An aspartate stands out in this site on small ribosomal subunit protein uS9, placing a negative charge beside a patch of leucines. Polar loop residues lie to one side of the patch, and a helical stretch with an alanine and a proline lies to the other.

Target sequence: MTQAASSQRAVYWGTGRRKTAVARVRLVPGTGKLIINDRPGDQYLQYQEALLASVKAPLELLGLENSYDILVRAHGGGVHGQADAIKLGVARALCEVDPANRGPLKTEGYLKRDPRAVERKKYGLRKARKAPQYSKR

Starting minibinder, 92 residues: GAEELMREIRRLFRKVKRRLANGNIPRADYLELAELYRKAYVAFYAYKDIVRSSPNFSPRERRKLRELLREMERARDRMKRIIRRVERENRQ

Structure prediction before any mutation:
Amino acid sequence: MTQAASSQRAVYWGTGRRKTAVARVRLVPGTGKLIINDRPGDQYLQYQEALLASVKAPLELLGLENSYDILVRAHGGGVHGQADAIKLGVARALCEVDPANRGPLKTEGYLKRDPRAVERKKYGLRKARKAPQYSKR
Amino acid sequence: GAEELMREIRRLFRKVKRRLANGNIPRADYLELAELYRKAYVAFYAYKDIVRSSPNFSPRERRKLRELLREMERARDRMKRIIRRVERENRQ
């Protein structure tokens, strides 16, 4: 028996979270496939190009998007939260591939946790004073 | 310091450009090229971080960094096109 079994399991793990979404990510040597919950990742993400680009962005930053397959178990949250969780999981798995990857990943913001994303409803682009809110008096 | 990182970036990037100029990159060689590119990119970001945290950067240095980044991104896009062609041929 050779020692090949002891030298050869290139599997790199990372877990990401966003709100209630959790994604366990495995990076394995491959050709750039994305599989989420046993489904093609493009189908799982509803063919939304922004989400597909987001989950692959950490690999694309480093030029590795065609060197690894991304295998994901995700649950909780909605599809956008899961995509954000996957992106973080991919970034963390890349740090397992080589700790030197942490610098670029951190600088580009891919290692940020769930942002403190209490964005208020100030989607209203201005904080124009609204009608006063009364509670109960 | 910073001068050593810049020399390393230039050395690694010249290797990447040379491999891309050959044009004939089998799958095994692509993996080595991708690893060389990653090392160059890690070094680029280490230098960029030093420049960001230093009050001594100049507009000329910032311009050179942007130019190098654009060249690295074009090289990455060319690497992607090469591997997609190889994968298409292997599916026959």
């Amino acid at each position: 028996m050779t020692q090949a079994a002891s030298s050869q399991r290139a599997v790199y793990w990372g877990t990401g979270r966003r709100k209630t979404a959790v994604a366990r990510v495995r990076l394995v040597p491959g050709t750039g496939k994305l599989i989420i919950n046993d489904r093609p990742g493009d189908q799982y993400l509803q063919y939304q190009e922004a989400l597909l680009a987001s989950v692959k962005a950490p690999l694309e930053l480093l030029g590795l998007e065609n060197s690894y397959d991304i295998l994901v178990r995700a649950h909780g949250g909605g599809v956008h939260g899961q995509a954000d969780a996957i992106k973080l999981g991919v970034a963390r798995a890349l740090c397992e591939v080589d700790p030197a990857n942490r610098g670029p990943l951190k600088t580009e913001g891919y290692l940020k946790r769930d942002p403190r994303a209490v964005e208020r409803k100030k989607y209203g682009l201005r904080k124009a004073r609204k009608a006063p809110q009364y509670s109960k008096r | 310091g910073a001068e050593e990182l810049m020399r390393e970036i230039r050395r690694l990037f010249r290797k990447v450009k040379r491999r891309l100029a050959n044009g004939n990159i089998p799958r095994a060689d692509y993996l080595e090229l991708a690893e060389l590119y990653r090392k160059a990119y890690v070094a680029f970001y280490a230098y960029k971080d030093i420049v960001r945290s230093s009050p001594n950067f100049s507009p000329r240095e910032r311009r050179k960094l942007r130019e190098l980044l654009r060249e690295m991104e074009r090289a990455r896009d060319r690497m992607k096109r090469i591997i997609r062609r190889v994968e298409r041929e292997n599916r026959q």

The binder meets the site mainly through helix 2, with some help from helix 3. All structures and effects on binding come from a computer model of the interface, and none is measured. Each trial makes one or more replacements in the baseline, the best design so far, and is compared with it.

## Trial 1: Y37E

Y37E underperforms by a wide margin in silico. On helix 2, the binder's Y37 rests against target L62 and G63, whereas the variant cannot be placed reliably. Glutamate probably fits poorly because it puts a charge where a broad ring covered nonpolar surface.

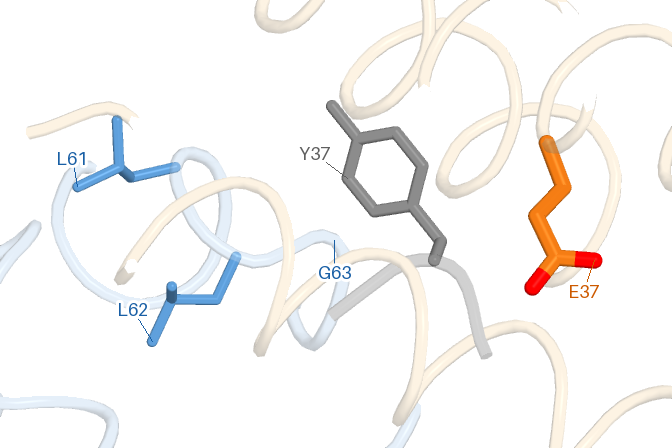
Y37E laid onto the baseline pose, with the old side chain gray, the new one orange, and target L61, L62 and G63 blue. In every panel, a dashed line is a polar contact in that particular model; the text counts only contacts that most of the models share.

## Trial 2: R38H

With R38H, the modelled interaction gets much weaker. The binder's R38, also on helix 2, lies against target L62 and L64, forms a salt bridge with the aspartate, D98, and hydrogen-bonds to N101. Histidine yields no dependable pose. Its short, rigid side chain may be unable to cover the leucines and still reach the polar partners.

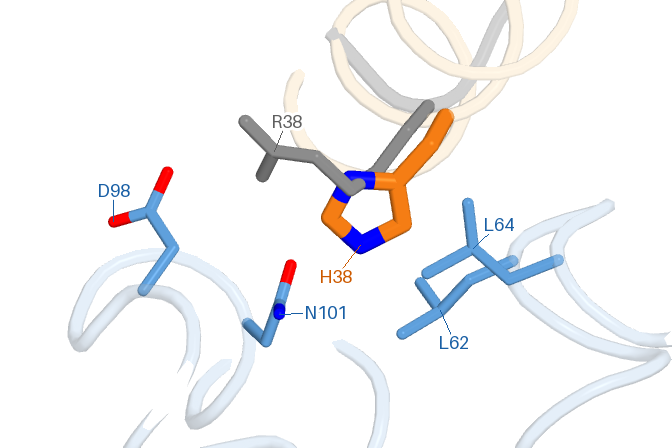
R38H on the baseline pose, beside target L62, L64, D98 and N101.

## Trial 3: R27W/R38E/Y41G/K80A

R27W/R38E/Y41G/K80A scores far below the baseline. Beforehand, binder R27 hydrogen-bonds to the backbone of target G30 and N66, binder Y41 covers target L61, and K80 on helix 3 only grazes the target. The variant's position is uncertain. Repulsion between binder E38 and target D98 is plausible, as is a loss of packing and helix stability from glycine, but the effects cannot be separated.

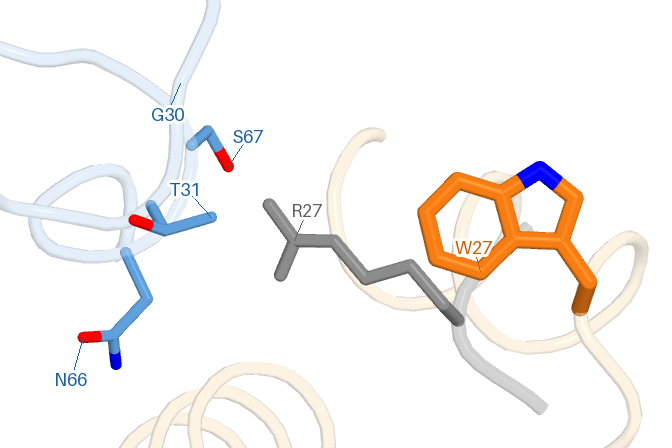
R27W on the baseline pose, with target G30, T31, N66 and S67.

## Trial 4: R19M/R38Q/Y41V/R52E

R19M/R38Q/Y41V/R52E is predicted to bind much more tightly and becomes the baseline. Binder Q38 still lies against target L62 and L64, and its neutral amide hydrogen-bonds to D98 and N101. At binder position 41, valine trades the tyrosine's contact with target L61 for L62 and P104, while binder Y45 picks up target L61. Binder R27 loses its backbone bonds, and binder Y30 its packing against target N66.

The binder's M19 and E52 make no lasting contact. A better fit around the leucines is therefore a reasonable inference, although no single replacement can take the credit.

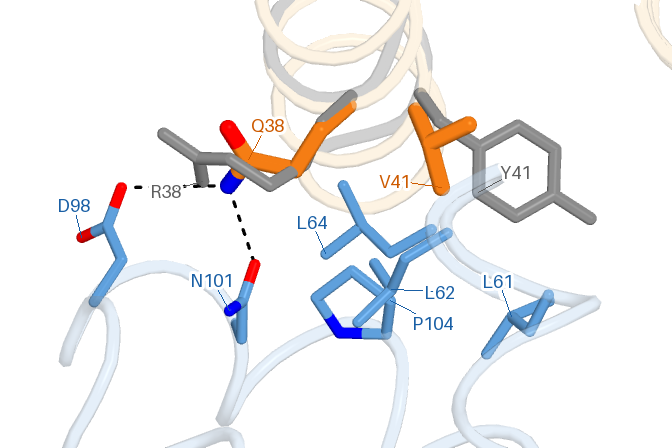
R38Q and Y41V among target L61, L62, L64, D98, N101 and P104.

## Trial 5: R27I/L31S/A34I/K48H

R27I/L31S/A34I/K48H underperforms in silico. All four original helix 2 residues touch the target lightly, and afterward only I34 does, near target G63, L64 and S67. The binder shifts, bringing helix 1 against the target, while its Q38 comes off target L62 and L64 and its V41 off L62. That lost packing may outweigh the new contacts.

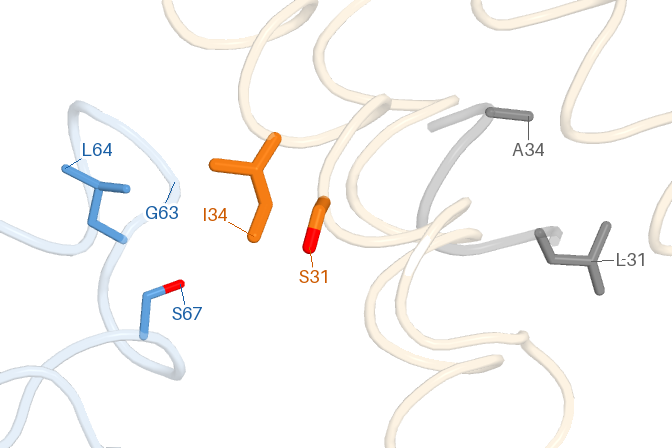
A34I and L31S near target G63, L64 and S67, with the old binder laid onto the new pose.

## Trial 6: K39Y/V42W/R76K/K80H

The modelled interaction becomes far weaker with K39Y/V42W/R76K/K80H. In the baseline, binder V42 sits against target A100, and binder K39 has no regular partner. On helix 3, R76 leans on target E60 and G63, and K80 forms salt bridges with target E60 and E65. No trustworthy pose emerges for the variant. Tryptophan may be too bulky for the valine's place, and histidine would poorly preserve the salt bridges.

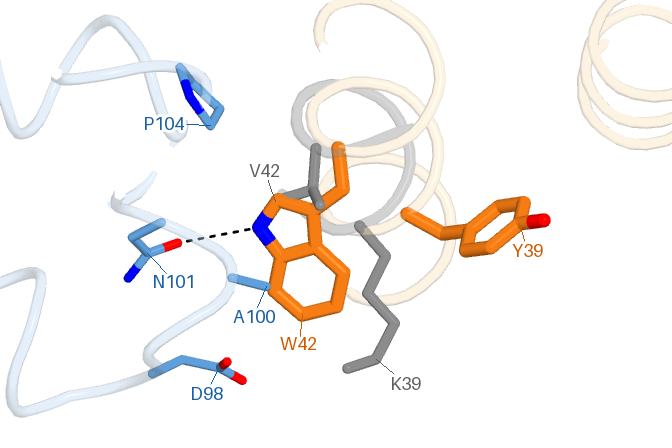
V42W and K39Y with target D98, A100, N101 and P104.

## Trial 7: F57P

F57P outperforms the baseline in silico and is carried forward. Position 57 lies in a binder loop, where neither residue makes a steady contact with the target. The pose nevertheless moves: F13 and L20 of helix 1 settle against target G63 and N66 respectively, and binder K17 forms a salt bridge with target E65. Binder V41 leaves target L62, and binder R76 and K80 leave target E60.

Proline restricts the backbone and may act through the shape of the loop. The same helix 1 contacts appear in trial 5, so they alone do not explain the gain.

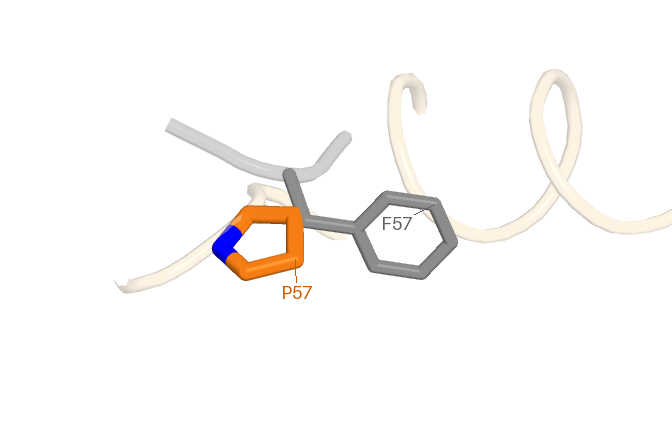
F57P with the old binder laid onto the new pose and no target residue near enough to draw.

## Trial 8: R27H/K48R/E73L/I82V

R27H/K48R/E73L/I82V scores about level with the baseline and is not kept. In the current pose, binder R27 again hydrogen-bonds to the backbone of target G30, while histidine merely brushes target G30, T31 and N66. The other three positions have no stable contact before or after. The backbone bond appears dispensable.

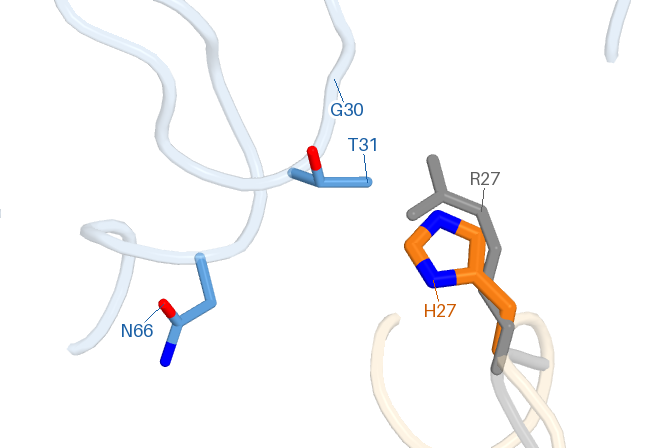
R27H next to target G30, T31 and N66.

## Trial 9: K39M

K39M leaves predicted binding essentially unchanged, so the baseline stays. Binder K39 has a salt bridge to target D98 in this baseline, which methionine gives up, while binder R27 gains a bond to the backbone of target N66. The bridge may be worth little, as is common where water competes for charges, or the new bond may compensate.

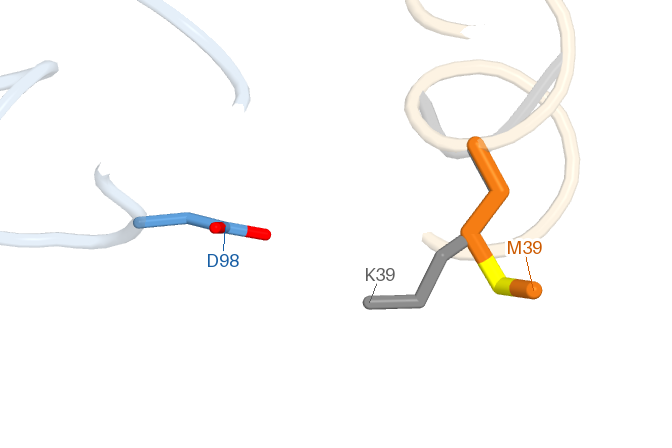
K39M beside target D98.

## Trial 10: L31I

L31I performs much like the baseline in silico and is set aside. Either side chain on helix 2 rests against target S67, suggesting that this contact tolerates a change in branching. Binder R27 again adds a bond to the backbone of target N66, without evident benefit.

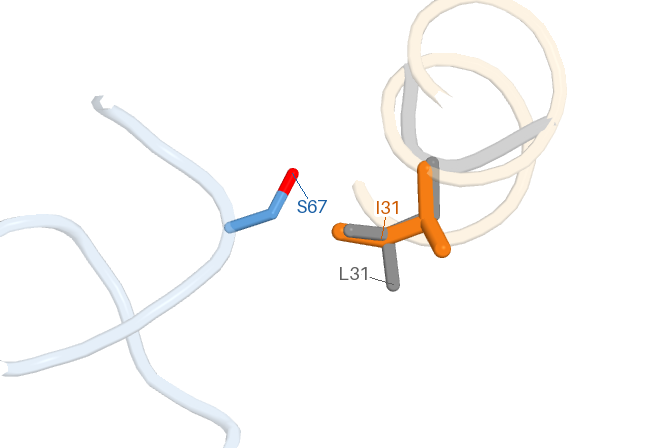
L31I beside target S67.

## Trial 11: L20R

With L20R, the modelled interaction is about as strong as before, and leucine stays. On helix 1, L20 lies against target N66. Arginine keeps that contact and adds hydrogen bonds to N66 and the backbone of target T31. These may only repay the cost of shedding water and fixing a flexible side chain in place.

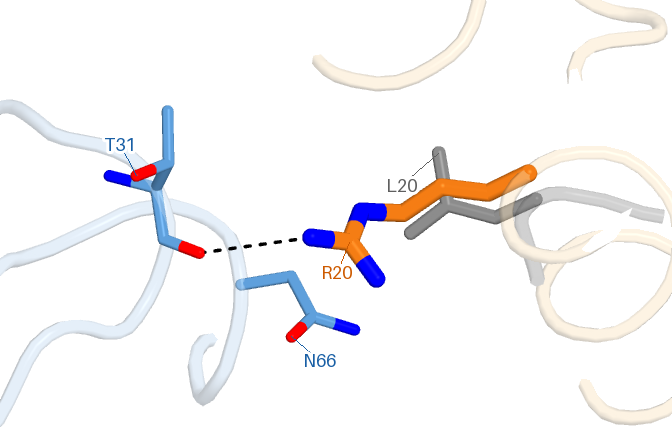
L20R with target T31 and N66.

## Trial 12: L20Q/A34Y/K39H/Y45I

L20Q/A34Y/K39H/Y45I is predicted to bind far more weakly. The baseline's Y45, on helix 2, spans target L61, P104, T107 and E108 and hydrogen-bonds to E108, while binder A34 skims target L62, G63, L64 and S67. The variant finds no convincing placement. Isoleucine may cover too little at 45, or tyrosine may crowd position 34. Positions 20 and 39 are less likely causes, having tolerated other replacements.

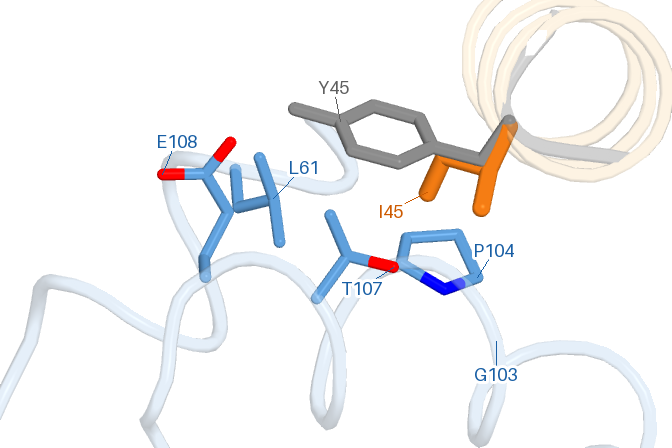
Y45I on the baseline pose, with target L61, G103, P104, T107 and E108.

## Trial 13: L20N

L20N scores on a par with the baseline, which is retained. Asparagine makes only glancing contact with target N66, where the binder's leucine was packed. Together with L20R, this suggests that position 20 has little preference in size or polarity.

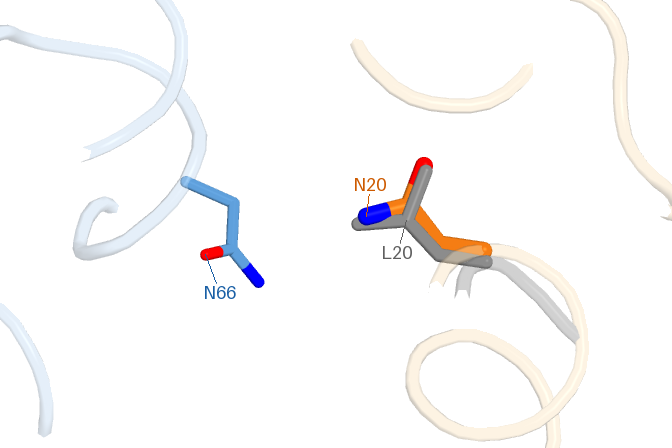
L20N beside target N66.

## Trial 14: Y45F

Y45F makes no appreciable difference in silico, and tyrosine remains. Phenylalanine preserves the packing against target L61, P104, T107 and E108 but cannot hydrogen-bond to E108. Because only the hydroxyl is removed, the comparison suggests that whatever this position contributes comes mostly from the ring.

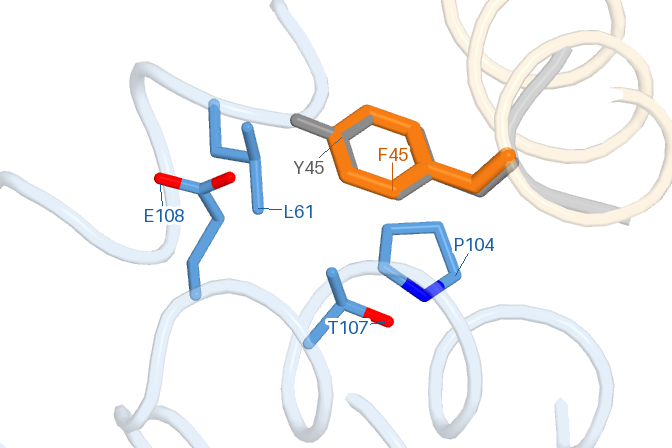
Y45F against target L61, P104, T107 and E108.

## Trial 15: L31K/Q38R/K39R/Y45R

L31K/Q38R/K39R/Y45R falls far below the baseline in silico. The replaced helix 2 residues reach from target S67, across the leucines and D98, to E108, and the variant's contacts cannot be assigned with confidence. Arginine at 38 is compatible with the starting pose, so its return may not be the whole cause. Charged side chains at packing positions 31 and 45 could also contribute.

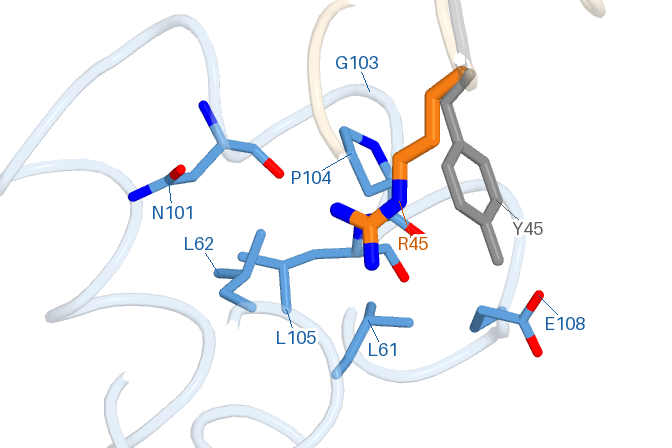
Y45R on the baseline pose, with target residues including L61, L62, P104 and E108.

## Trial 16: Y30R/Y37L/K39L/Y45I

For Y30R/Y37L/K39L/Y45I, predicted binding is much weaker. Binder Y30 both packs against and hydrogen-bonds to target N66 in the baseline. Its ring disappears along with those at binder positions 37 and 45 and the charge facing target D98, leaving no reliable pose. Lost aromatic surface is a likely cause. Y45I is shared with trial 12 but is isolated in neither.

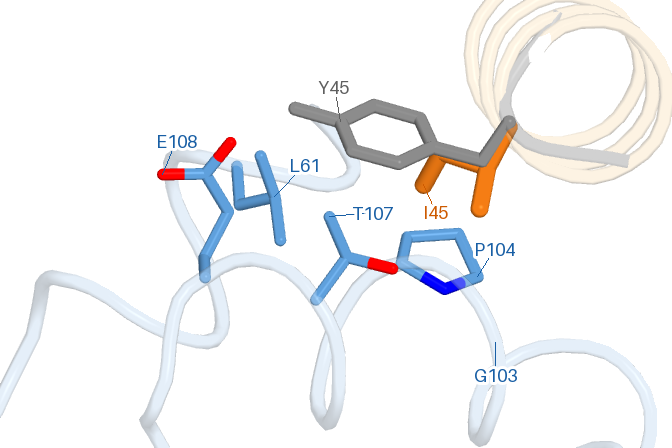
Y45I laid onto the baseline pose near target L61, G103, P104, T107 and E108.

## Trial 17: Y37F

Y37F roughly matches the baseline in silico and is not adopted. Phenylalanine lies against target L62 and G63 just as tyrosine does. Set beside Y37E, this suggests that the position needs a nonpolar face and can do without the hydroxyl.

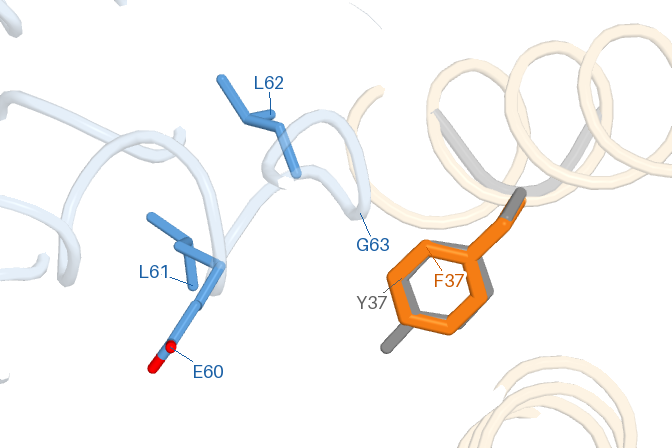
Y37F with target E60, L61, L62 and G63.

## The best design and what the target favors

The best design carries R19M/R38Q/Y41V/R52E from trial 4 and F57P from trial 7, and is predicted to bind far more tightly than the start.

Final sequence: GAEELMREIRRLFRKVKRMLANGNIPRADYLELAELYQKAVVAFYAYKDIVESSPNPSPRERRKLRELLREMERARDRMKRIIRRVERENRQ

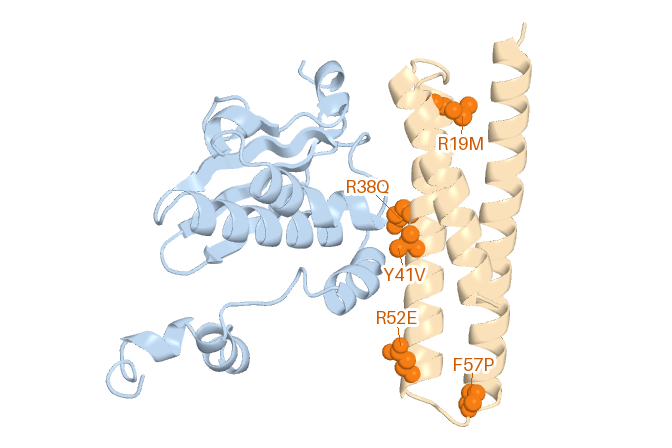
The whole final complex, with the target pale blue, the binder pale orange, and side chains that differ from the start as orange spheres.

The predictions favor a binder whose helix 2 covers the target's leucine patch and the neighboring helix. They support an aromatic ring at binder position 37, over target L62 and G63, and probably another at 45, over target L61 and P104. Tyrosine and phenylalanine serve about equally at each. Position 38 appears to need a flexible side chain with a polar tip, able to cross target L62 and L64 and reach D98 and N101. The best design uses glutamine there, with compact valines at 41 and 42 against target P104 and A100, though none of these three is tested alone. Away from the interface, proline is favored at binder position 57.

Binder positions 20, 27, 31 and 39 accept some variation, and extra hydrogen bonds at the edge of the site bring no predicted gain. The clearest things to avoid are glutamate at 37 and histidine at 38. With less certainty, the combined replacements also argue against a negative charge facing target D98, glycine at 41, bulky side chains at 34 or 42, and loss of the ring at 45.